A proline on a short helical turn, with a lysine beside it, marked one side of this site on neutrophil immunoglobulin-like receptor 1 (isoform X1) from Mastomys coucha. Next to it lay a strand surface of isoleucine and threonines, and beyond that a loop bearing a tryptophan. The binder was a 71-residue minibinder with three helices. Every structure and binding outcome here was computed, and nothing was measured.

Target sequence: MIFTSTAVLCLGLTLGLRSLVLAGDPYSKPRLSVLDSSIVNAGENVTFQCISWQKYDVFILTKEGEPKFSRTLDSQYIFTGHLQAIFSVGPMTPSNSGTFRCYGYYKRNPQKWSMPSDPLEIHVSGEATPSMTQSIAQTLNYMP

Starting binder: PSREARQEELQRNYIFLQIVKRNAKPGNAPRVRRLEREFDEIYDNFDDYSDEEFEDKMEDLQKDMDEVLMD

Computed backbone of the complex, before any changes:
């Protein structure tokens, strides 16, 4: 009886430790999401959330193909216990369409970053009527 | 390495440069400005480098940034 109870407690603690170790990779990837819509009109801003259970001090937003695109924000706790950064990017143009990723790092070791988040695709529509009318006029002059 | 791979490596080094700027001691401001010029030269001309030249320049830049950050 006592042995069986001890074995159950040890197993429960071991399972808890294994879950904590698996979730406790100190450089696991954060999650990148769009808080609004991934369908964005030209001239609007996109609000990204980079979020993690890891206690990263800083989050970084990147865009594939744009080496000088970088947004860096200190993390903030939210009431769930996660760390996050909220990035506002814009006003968007169709050239801002593409693939975004985020990373986390600890200030105590700024040379080492997390695994990258999964990529997030953003598509920007150029539907502003004055801009579309101007573009159509240029296209019509260009086409015989 | 593809042109996309060079752009990704440039971006990682640009981000690290921003970290160095944020964390460097005030007395290292001139060194940070030199790092910025070094990055910009590589960035503006990266299509002109051979793969080996590009990697050497990235490695040198990383070493210089590490020295400023660690100082």
């Amino acid at each position: 009886m006592i042995f069986t109870s001890t074995a159950v407690l040890c197993l429960g603690l071991t399972l808890g430790l294994r879950s904590l170790v698996l979730a406790g990779d100190p450089y696991s990837k954060p999650r990148l999401s769009v808080l609004d819509s991934s369908i964005v009109n030209a001239g609007e801003n996109v609000t990204f959330q980079c979020i993690s259970w890891q206690k990263y001090d800083v989050f970084i937003l990147t865009k594939e193909g744009e080496p000088k695109f970088s947004r860096t924000l200190d993390s903030q706790y939210i009431f769930t216990g996660h760390l996050q950064a909220i990035f506002s990017v814009g006003p968007m143009t169709p050239s801002n369409s593409g693939t975004f990723r985020c990373y986390g790092y600890y200030k105590r070791n700024p040379q080492k970053w997390s695994m990258p988040s999964d990529p997030l695709e953003i598509h920007v529509s150029g539907e502003a009527t004055p801009s579309m009318t101007q573009s159509i006029a240029q296209t019509l002059n260009y086409m015989p | 390495p593809s042109r996309e791979a060079r752009q990704e490596e440039l971006q990682r080094n640009y981000i690290f440069l921003q970290i160095v700027k944020r964390n460097a001691k005030p007395g290292n401001a001139p060194r940070v400005r030199r790092l910025e010029r070094e990055f910009d030269e590589i960035y503006d001309n990266f299509d002109d480098y051979s793969d080996e030249e590009f990697e050497d320049k990235m490695e040198d830049l990383q070493k210089d940034m590490d020295e400023v950050l660690m100082d």

In the starting model, the binder's first helix ran from the target's Pro67, past Ile60, to the loop holding Pro110, Gln111 and Trp113. The second helix met the target's Lys68, and the third reached Gln111. Each mutant was made from the working design, meaning the best so far, and compared with it. All mutations were in the binder, and the residues they are said to touch belong to the target.

D66H replaced an aspartate on the third helix that hydrogen-bonded to Gln111. The mutant was predicted to be on par with the working design and was not kept. Histidine preserved the hydrogen bond and also lay against Gln111, suggesting that a negative charge was unnecessary here.

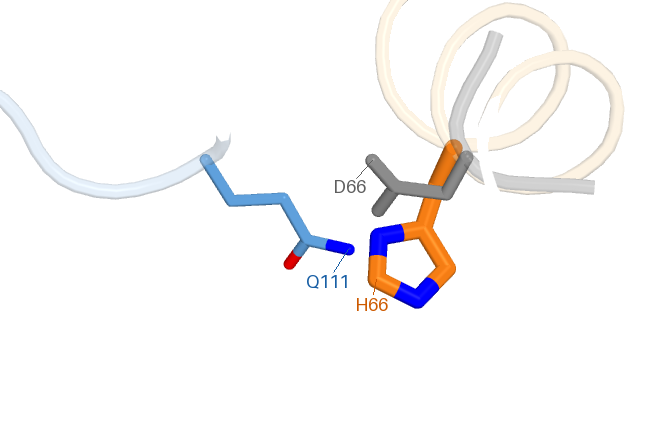
D66H beside the target's Gln111, with the old side chain gray, the new one orange and target residues blue, as in all the close-ups. Each close-up shows one of several predicted models, with close polar atoms joined by dashes; the text counts only contacts that most of the models share.

Y14F, Y43Q and D66G came together. The binder's Tyr14 had rested on Lys68 and Ser70, Tyr43 on Pro67 and Lys68, and Asp66 had bonded to Gln111. The predicted advantage went to the working design by a wide margin. The mutant could not be placed reliably on the target. Losing a hydroxyl and a ring around Lys68 may have hurt, as may a helix-weakening glycine, but the effects could not be separated.

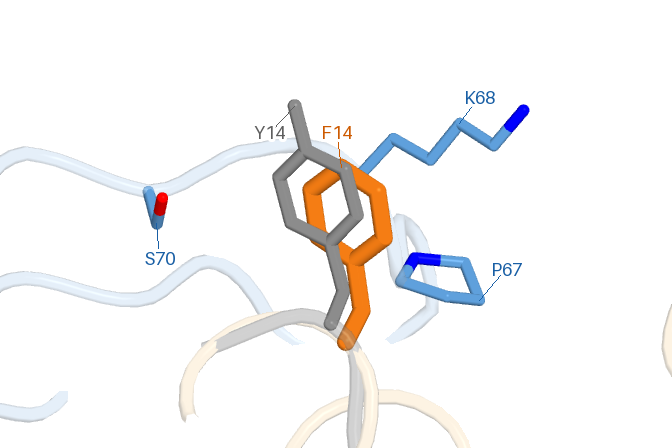
Y14F with the target's Pro67, Lys68 and Ser70.

D66L exchanged the same aspartate, the partner of Gln111, for a nonpolar side chain. The binder was expected to bind about as tightly, and the working design stayed. Leucine only grazed Gln111 and cannot hydrogen-bond through its side chain, so the original bond probably contributed little.

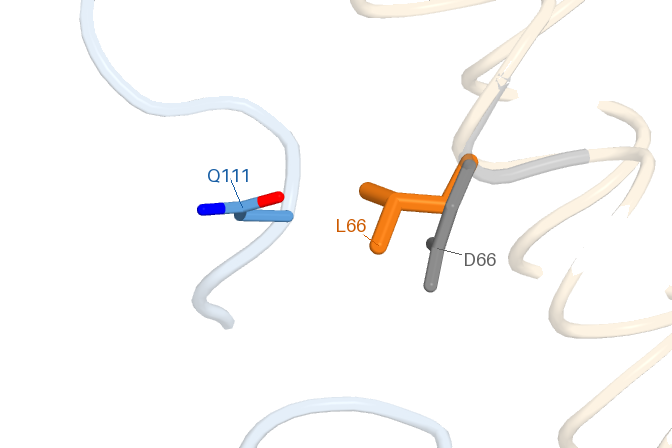
D66L near the target's Gln111, with the old binder laid onto the new pose.

L10F, Q11M and Y43K altered three residues that touched Pro67. The binder's Gln11 also met Thr62 and hydrogen-bonded to the backbone of Lys63, Glu66 and Phe69, while Tyr43 also met Lys68. Predicted binding was far looser, and no trustworthy pose emerged. Crowding around Pro67, or a new positive charge beside Lys68, could have been responsible.

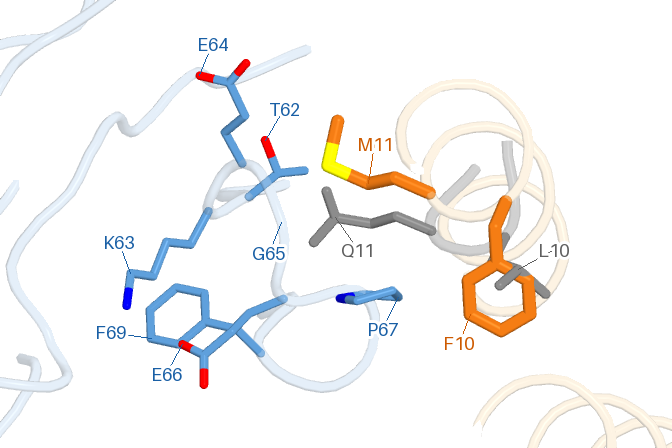
Q11M and L10F with the target's Thr62, Pro67, Phe69 and nearby residues.

L10F was next combined with R12N and D40L. The binder's Leu10 had touched Pro67, Arg12 had lain on Trp113, and Asp40 had formed a salt bridge with Lys68. The prediction strongly favored the working design, and the mutant's position was uncertain. Leucine cannot form a salt bridge, and asparagine offers an indole ring much less surface than arginine does, though neither mutation was isolated.

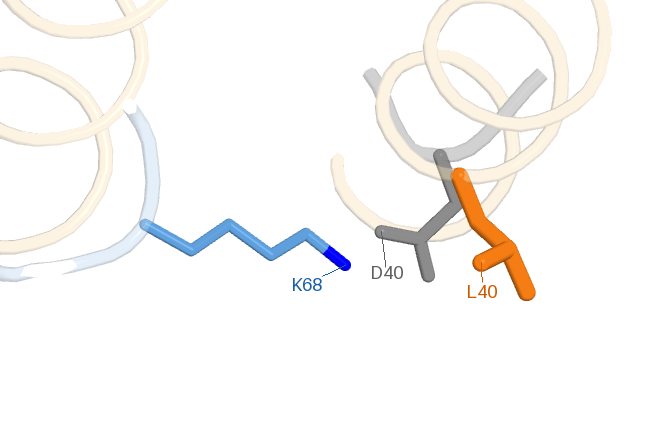
D40L near the target's Lys68, with the mutant laid onto the earlier design's pose.

F39M, D40Q and Y43L changed the second-helix residues around Lys68: Phe39 and Tyr43 had pressed against it, Tyr43 also against Pro67, and Asp40 had paired with its charge. The binder was expected to bind less tightly, and no dependable pose was found. Aromatic rings and a carboxylate suit a lysine's hydrocarbon stem and charged tip, and this mutant plausibly suffered from giving up both.

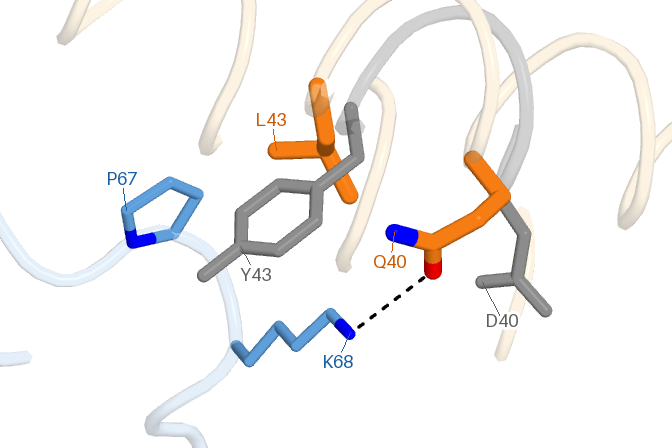
Y43L and D40Q with the target's Pro67 and Lys68.

F39D, made alone, replaced the binder's phenylalanine against Lys68 with an acid. Binding was predicted to be much looser, with no well-defined pose. An extra negative charge near a lysine evidently could not substitute for the ring, which probably covered the lysine's stem and may also have supported the binder's own fold.

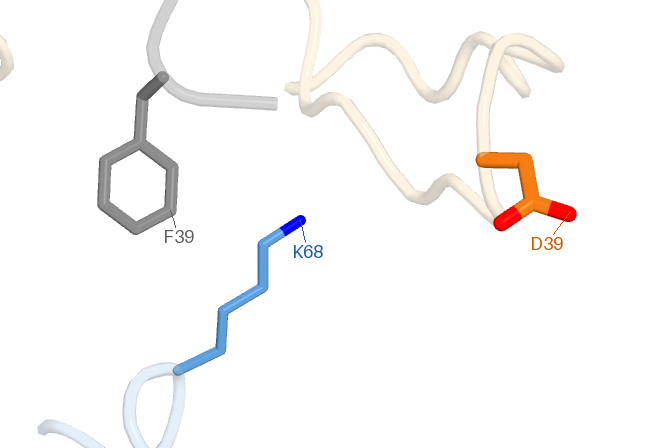
F39D near the target's Lys68, with the mutant laid onto the earlier design's pose.

F16P changed a first-helix residue that leaned on Gln111. The working design held the predicted advantage, and the mutant's placement was unreliable. Proline lacks the backbone hydrogen that a helix needs, so it probably distorted the main binding helix as well as removing the aromatic contact.

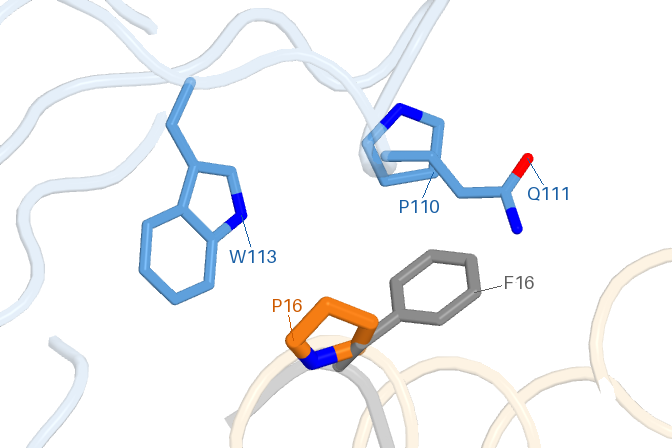
F16P with the target's Pro110, Gln111 and Trp113.

Q7L, I15V and F16Y were spread along the first helix, where Gln7 had touched Pro67, Ile15 had sat on Ile60 and Trp113, and Phe16 had met Gln111. With these mutations the binder was expected to bind more tightly, and it became the working design. Leu7 and Val15 kept the same partners, while Tyr16 reached Pro110 as well as Gln111. Leucine may suit the nonpolar proline ring better than glutamine, but the gain belonged to the three together.

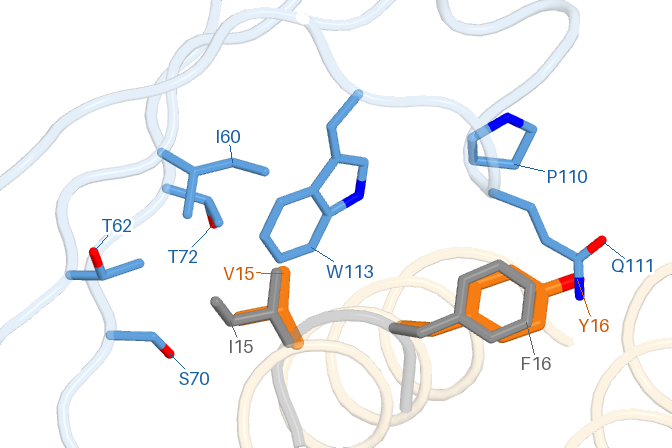
I15V and F16Y with the target's Ile60, Pro110, Gln111, Trp113 and nearby residues.

Q11T shortened the glutamine that touched Thr62 and Pro67 and bonded to the backbone of Lys63, Glu66 and Phe69. The mutant was predicted to bind far more tightly and was carried forward. Threonine kept the contacts with Thr62 and Pro67 but made none of those hydrogen bonds. A compact, branched side chain may have let the helix settle more closely, outweighing the lost bonds.

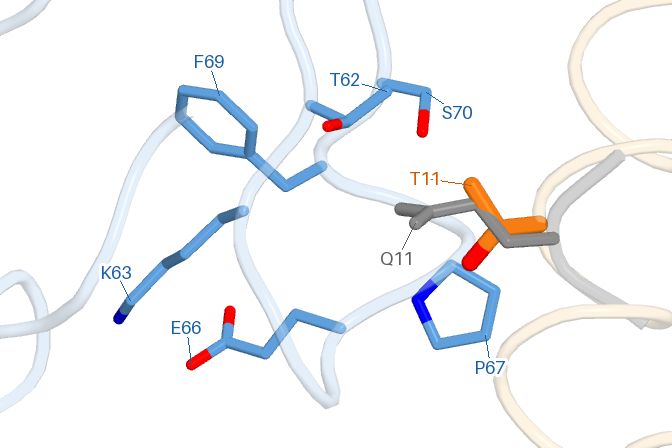
Q11T with the target's Thr62, Lys63, Glu66, Pro67, Phe69 and Ser70.

T11A, Y16F and M58L followed. The binder's Thr11 had touched Thr62 and Pro67, Tyr16 now hydrogen-bonded to Gln111, and Met58 on the third helix had no consistent partner. The predicted advantage lay heavily with the working design. Ala11 lost Thr62, Phe16 touched Pro110 and Gln111 without the hydrogen bond, and Leu58 remained out of contact. Alanine may have been too small, although the missing tyrosine hydroxyl or a change within the binder could also have mattered.

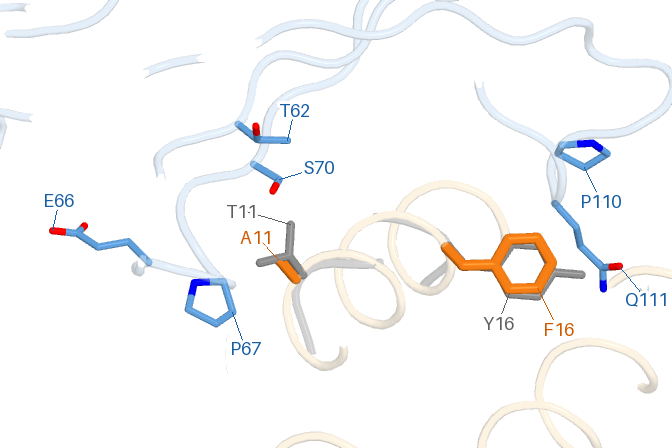
T11A and Y16F with the target's Thr62, Pro67, Pro110, Gln111 and nearby residues.

D40K reversed the charge of the binder residue that was salt-bridged to Lys68. The binder was expected to bind much less tightly. Lys40 found no lasting partner, the binder's Phe39 came away from Lys68, and its Arg22 lost a salt bridge with Asp74. Replacing attraction with repulsion probably shifted the binder enough to disturb distant contacts too.

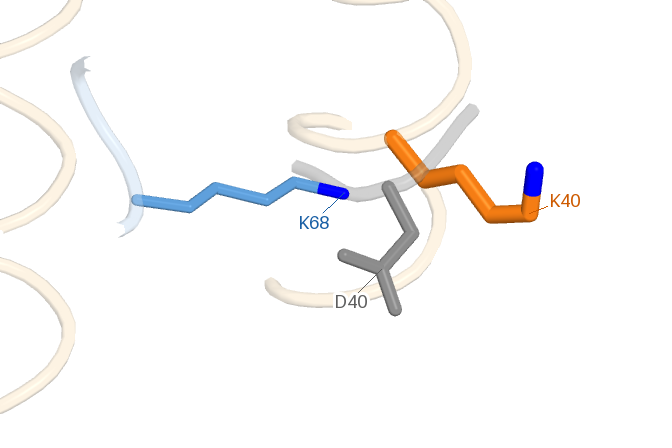
D40K with the target's Lys68.

Q62S shortened a glutamine on the binder's third helix that had no regular contact with the target. Predicted binding was level with the working design, which was retained. Serine just brushed Gln111, consistent with a position at the rim of the interface.

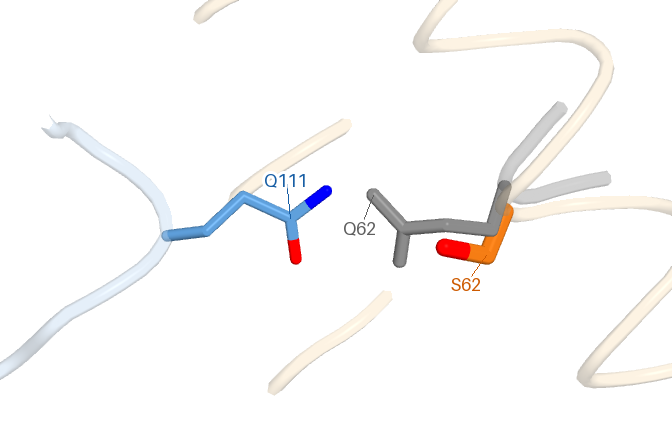
Q62S with the target's Gln111.

T11L, I19Q and D40Y changed the binder's threonine on Thr62 and Pro67, its isoleucine on Tyr105 and Pro110, and its salt bridge to Lys68. The working design came out far ahead in the prediction, and the mutant had no convincing pose. Leucine may have overfilled the space at position 11, while the other mutations made a nonpolar contact polar and removed a charge pair. Any of these could have contributed.

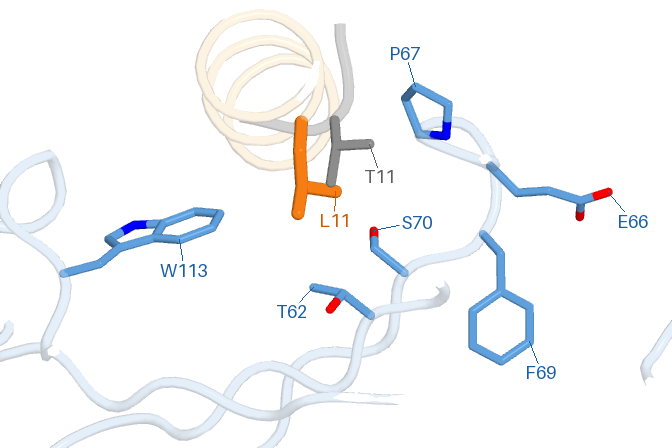
T11L with the target's Thr62, Pro67, Trp113 and nearby residues.

V15P replaced the binder's valine on Ile60 and Trp113. Much weaker binding was expected. Proline kept both partners and added Ser70, and the binder's Leu69 gained a contact with Pro110, but its Thr11 left Thr62 and its Arg22 lost a hydrogen bond to Thr72. That pattern suggested a bent or displaced helix, for which the new contacts did not compensate.

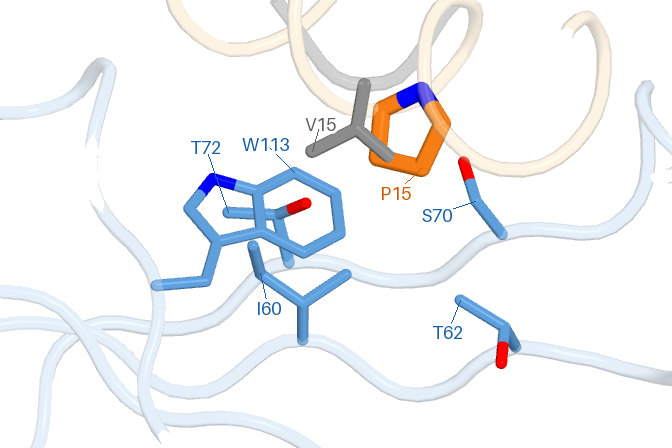
V15P with the target's Ile60, Thr62, Ser70, Thr72 and Trp113.

L7M, L10W and R12F changed the binder's two leucines on Pro67 and its arginine on Trp113. The mutant was predicted to be far looser and could not be positioned with any certainty. Tryptophan may have been too bulky beside Pro67, in keeping with the earlier mutants bearing phenylalanine there, but position 10 was never changed alone.

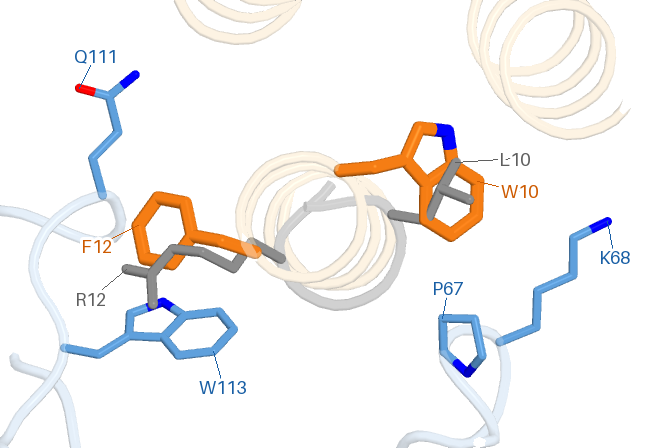
R12F and L10W with the target's Pro67, Lys68, Gln111 and Trp113.

L7Y put an aromatic ring in place of one of the leucines on Pro67. The predicted advantage went to the working design. Tyrosine still touched Pro67 and reached Gly65 as well, so the contacts did not explain the decline. The rigid ring may simply have fitted less well.

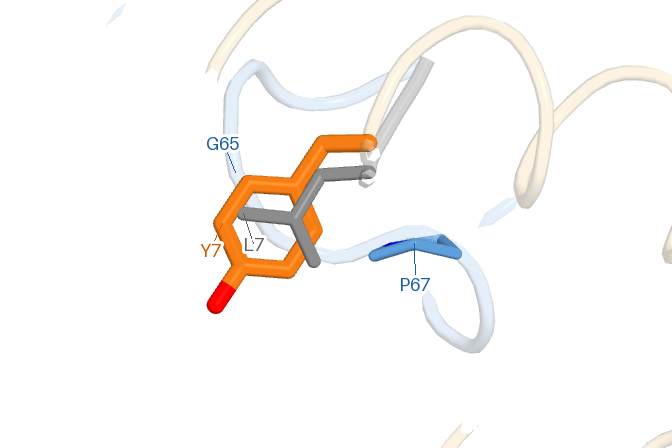
L7Y with the target's Gly65 and Pro67.

V15D introduced an acid where the binder's valine met Ile60 and Trp113. The binder was expected to bind far less tightly. Aspartate hydrogen-bonded to Ser70 and stayed against Trp113 but lost Ile60. The new bond probably could not repay the cost of placing a charge on this nonpolar patch.

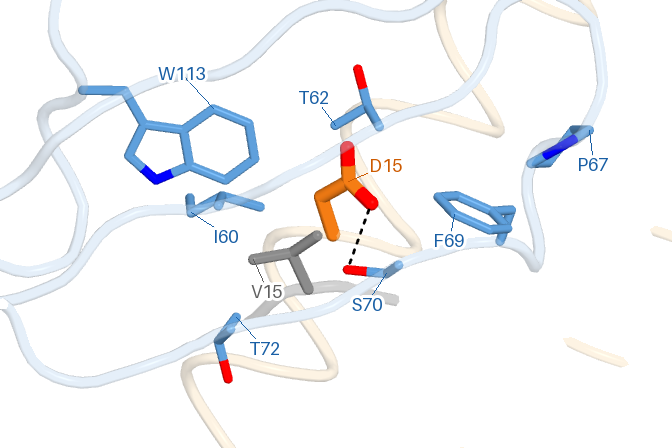
V15D with the target's Ile60, Ser70, Trp113 and nearby residues.

I19V, Y43H and D48K came together. The binder's Ile19 had touched Tyr105 and Pro110, Tyr43 had covered Pro67 and Lys68, and Asp48 had no stable partner. The mutant was predicted to bind more tightly and became the working design. Val19 kept only Pro110, His43 kept both partners, Lys48 stayed out of contact, and the binder's Asp66 lost its bond to Gln111. Histidine preserved a flat ring at position 43, but the contacts offered no clear reason for the gain, and no single mutation could be credited.

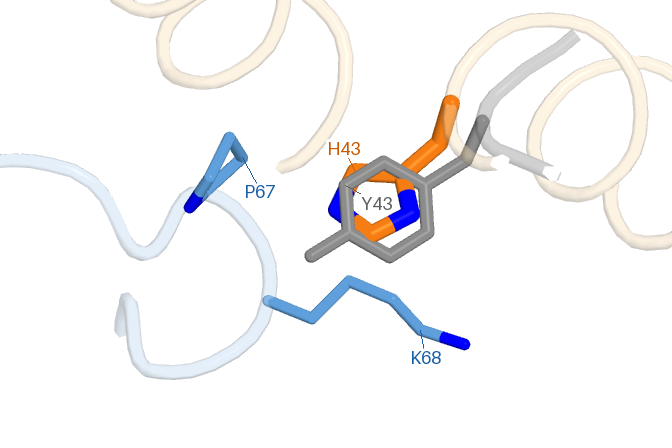
Y43H with the target's Pro67 and Lys68.

That design was the best overall, carrying Q7L, Q11T, I15V, F16Y, I19V, Y43H and D48K. It was predicted to bind far more tightly than the start, and its interface was modelled with confidence.

Final binder: PSREARLEELTRNYVYLQVVKRNAKPGNAPRVRRLEREFDEIHDNFDKYSDEEFEDKMEDLQKDMDEVLMD

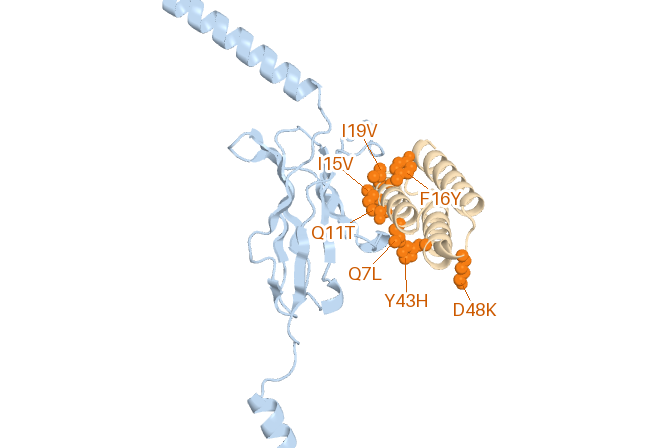
The final complex, with the target pale blue, the binder pale orange and the side chains that differ from the start as orange spheres.

Against this target, the predictions favored an unbroken first helix with compact side chains at its center. The binder's Leu7, Leu10 and Thr11 gathered around the target's Pro67, and threonine in place of glutamine at position 11 gave the clearest single gain. Position 15 suited a branched nonpolar residue on the target's Ile60 and Trp113. The binder's Arg12, Tyr16 and Val19 covered the target's tryptophan loop, and its Arg22 bonded to Thr72 and Asp74 despite lying near the like-charged Lys107, though arginine was never tested alone at either position.

The target's Lys68 was best served by an acid at binder position 40 and rings at 14, 39 and 43, with the firmest evidence at 39 and 40. Binder positions 62 and 66, near the target's Gln111, tolerated the changes tried. The predictions disfavored proline within the first helix, an acid at 15 or 39, a positive charge at 40 and tyrosine at 7, and, less certainly, bulky residues at 10 and 11.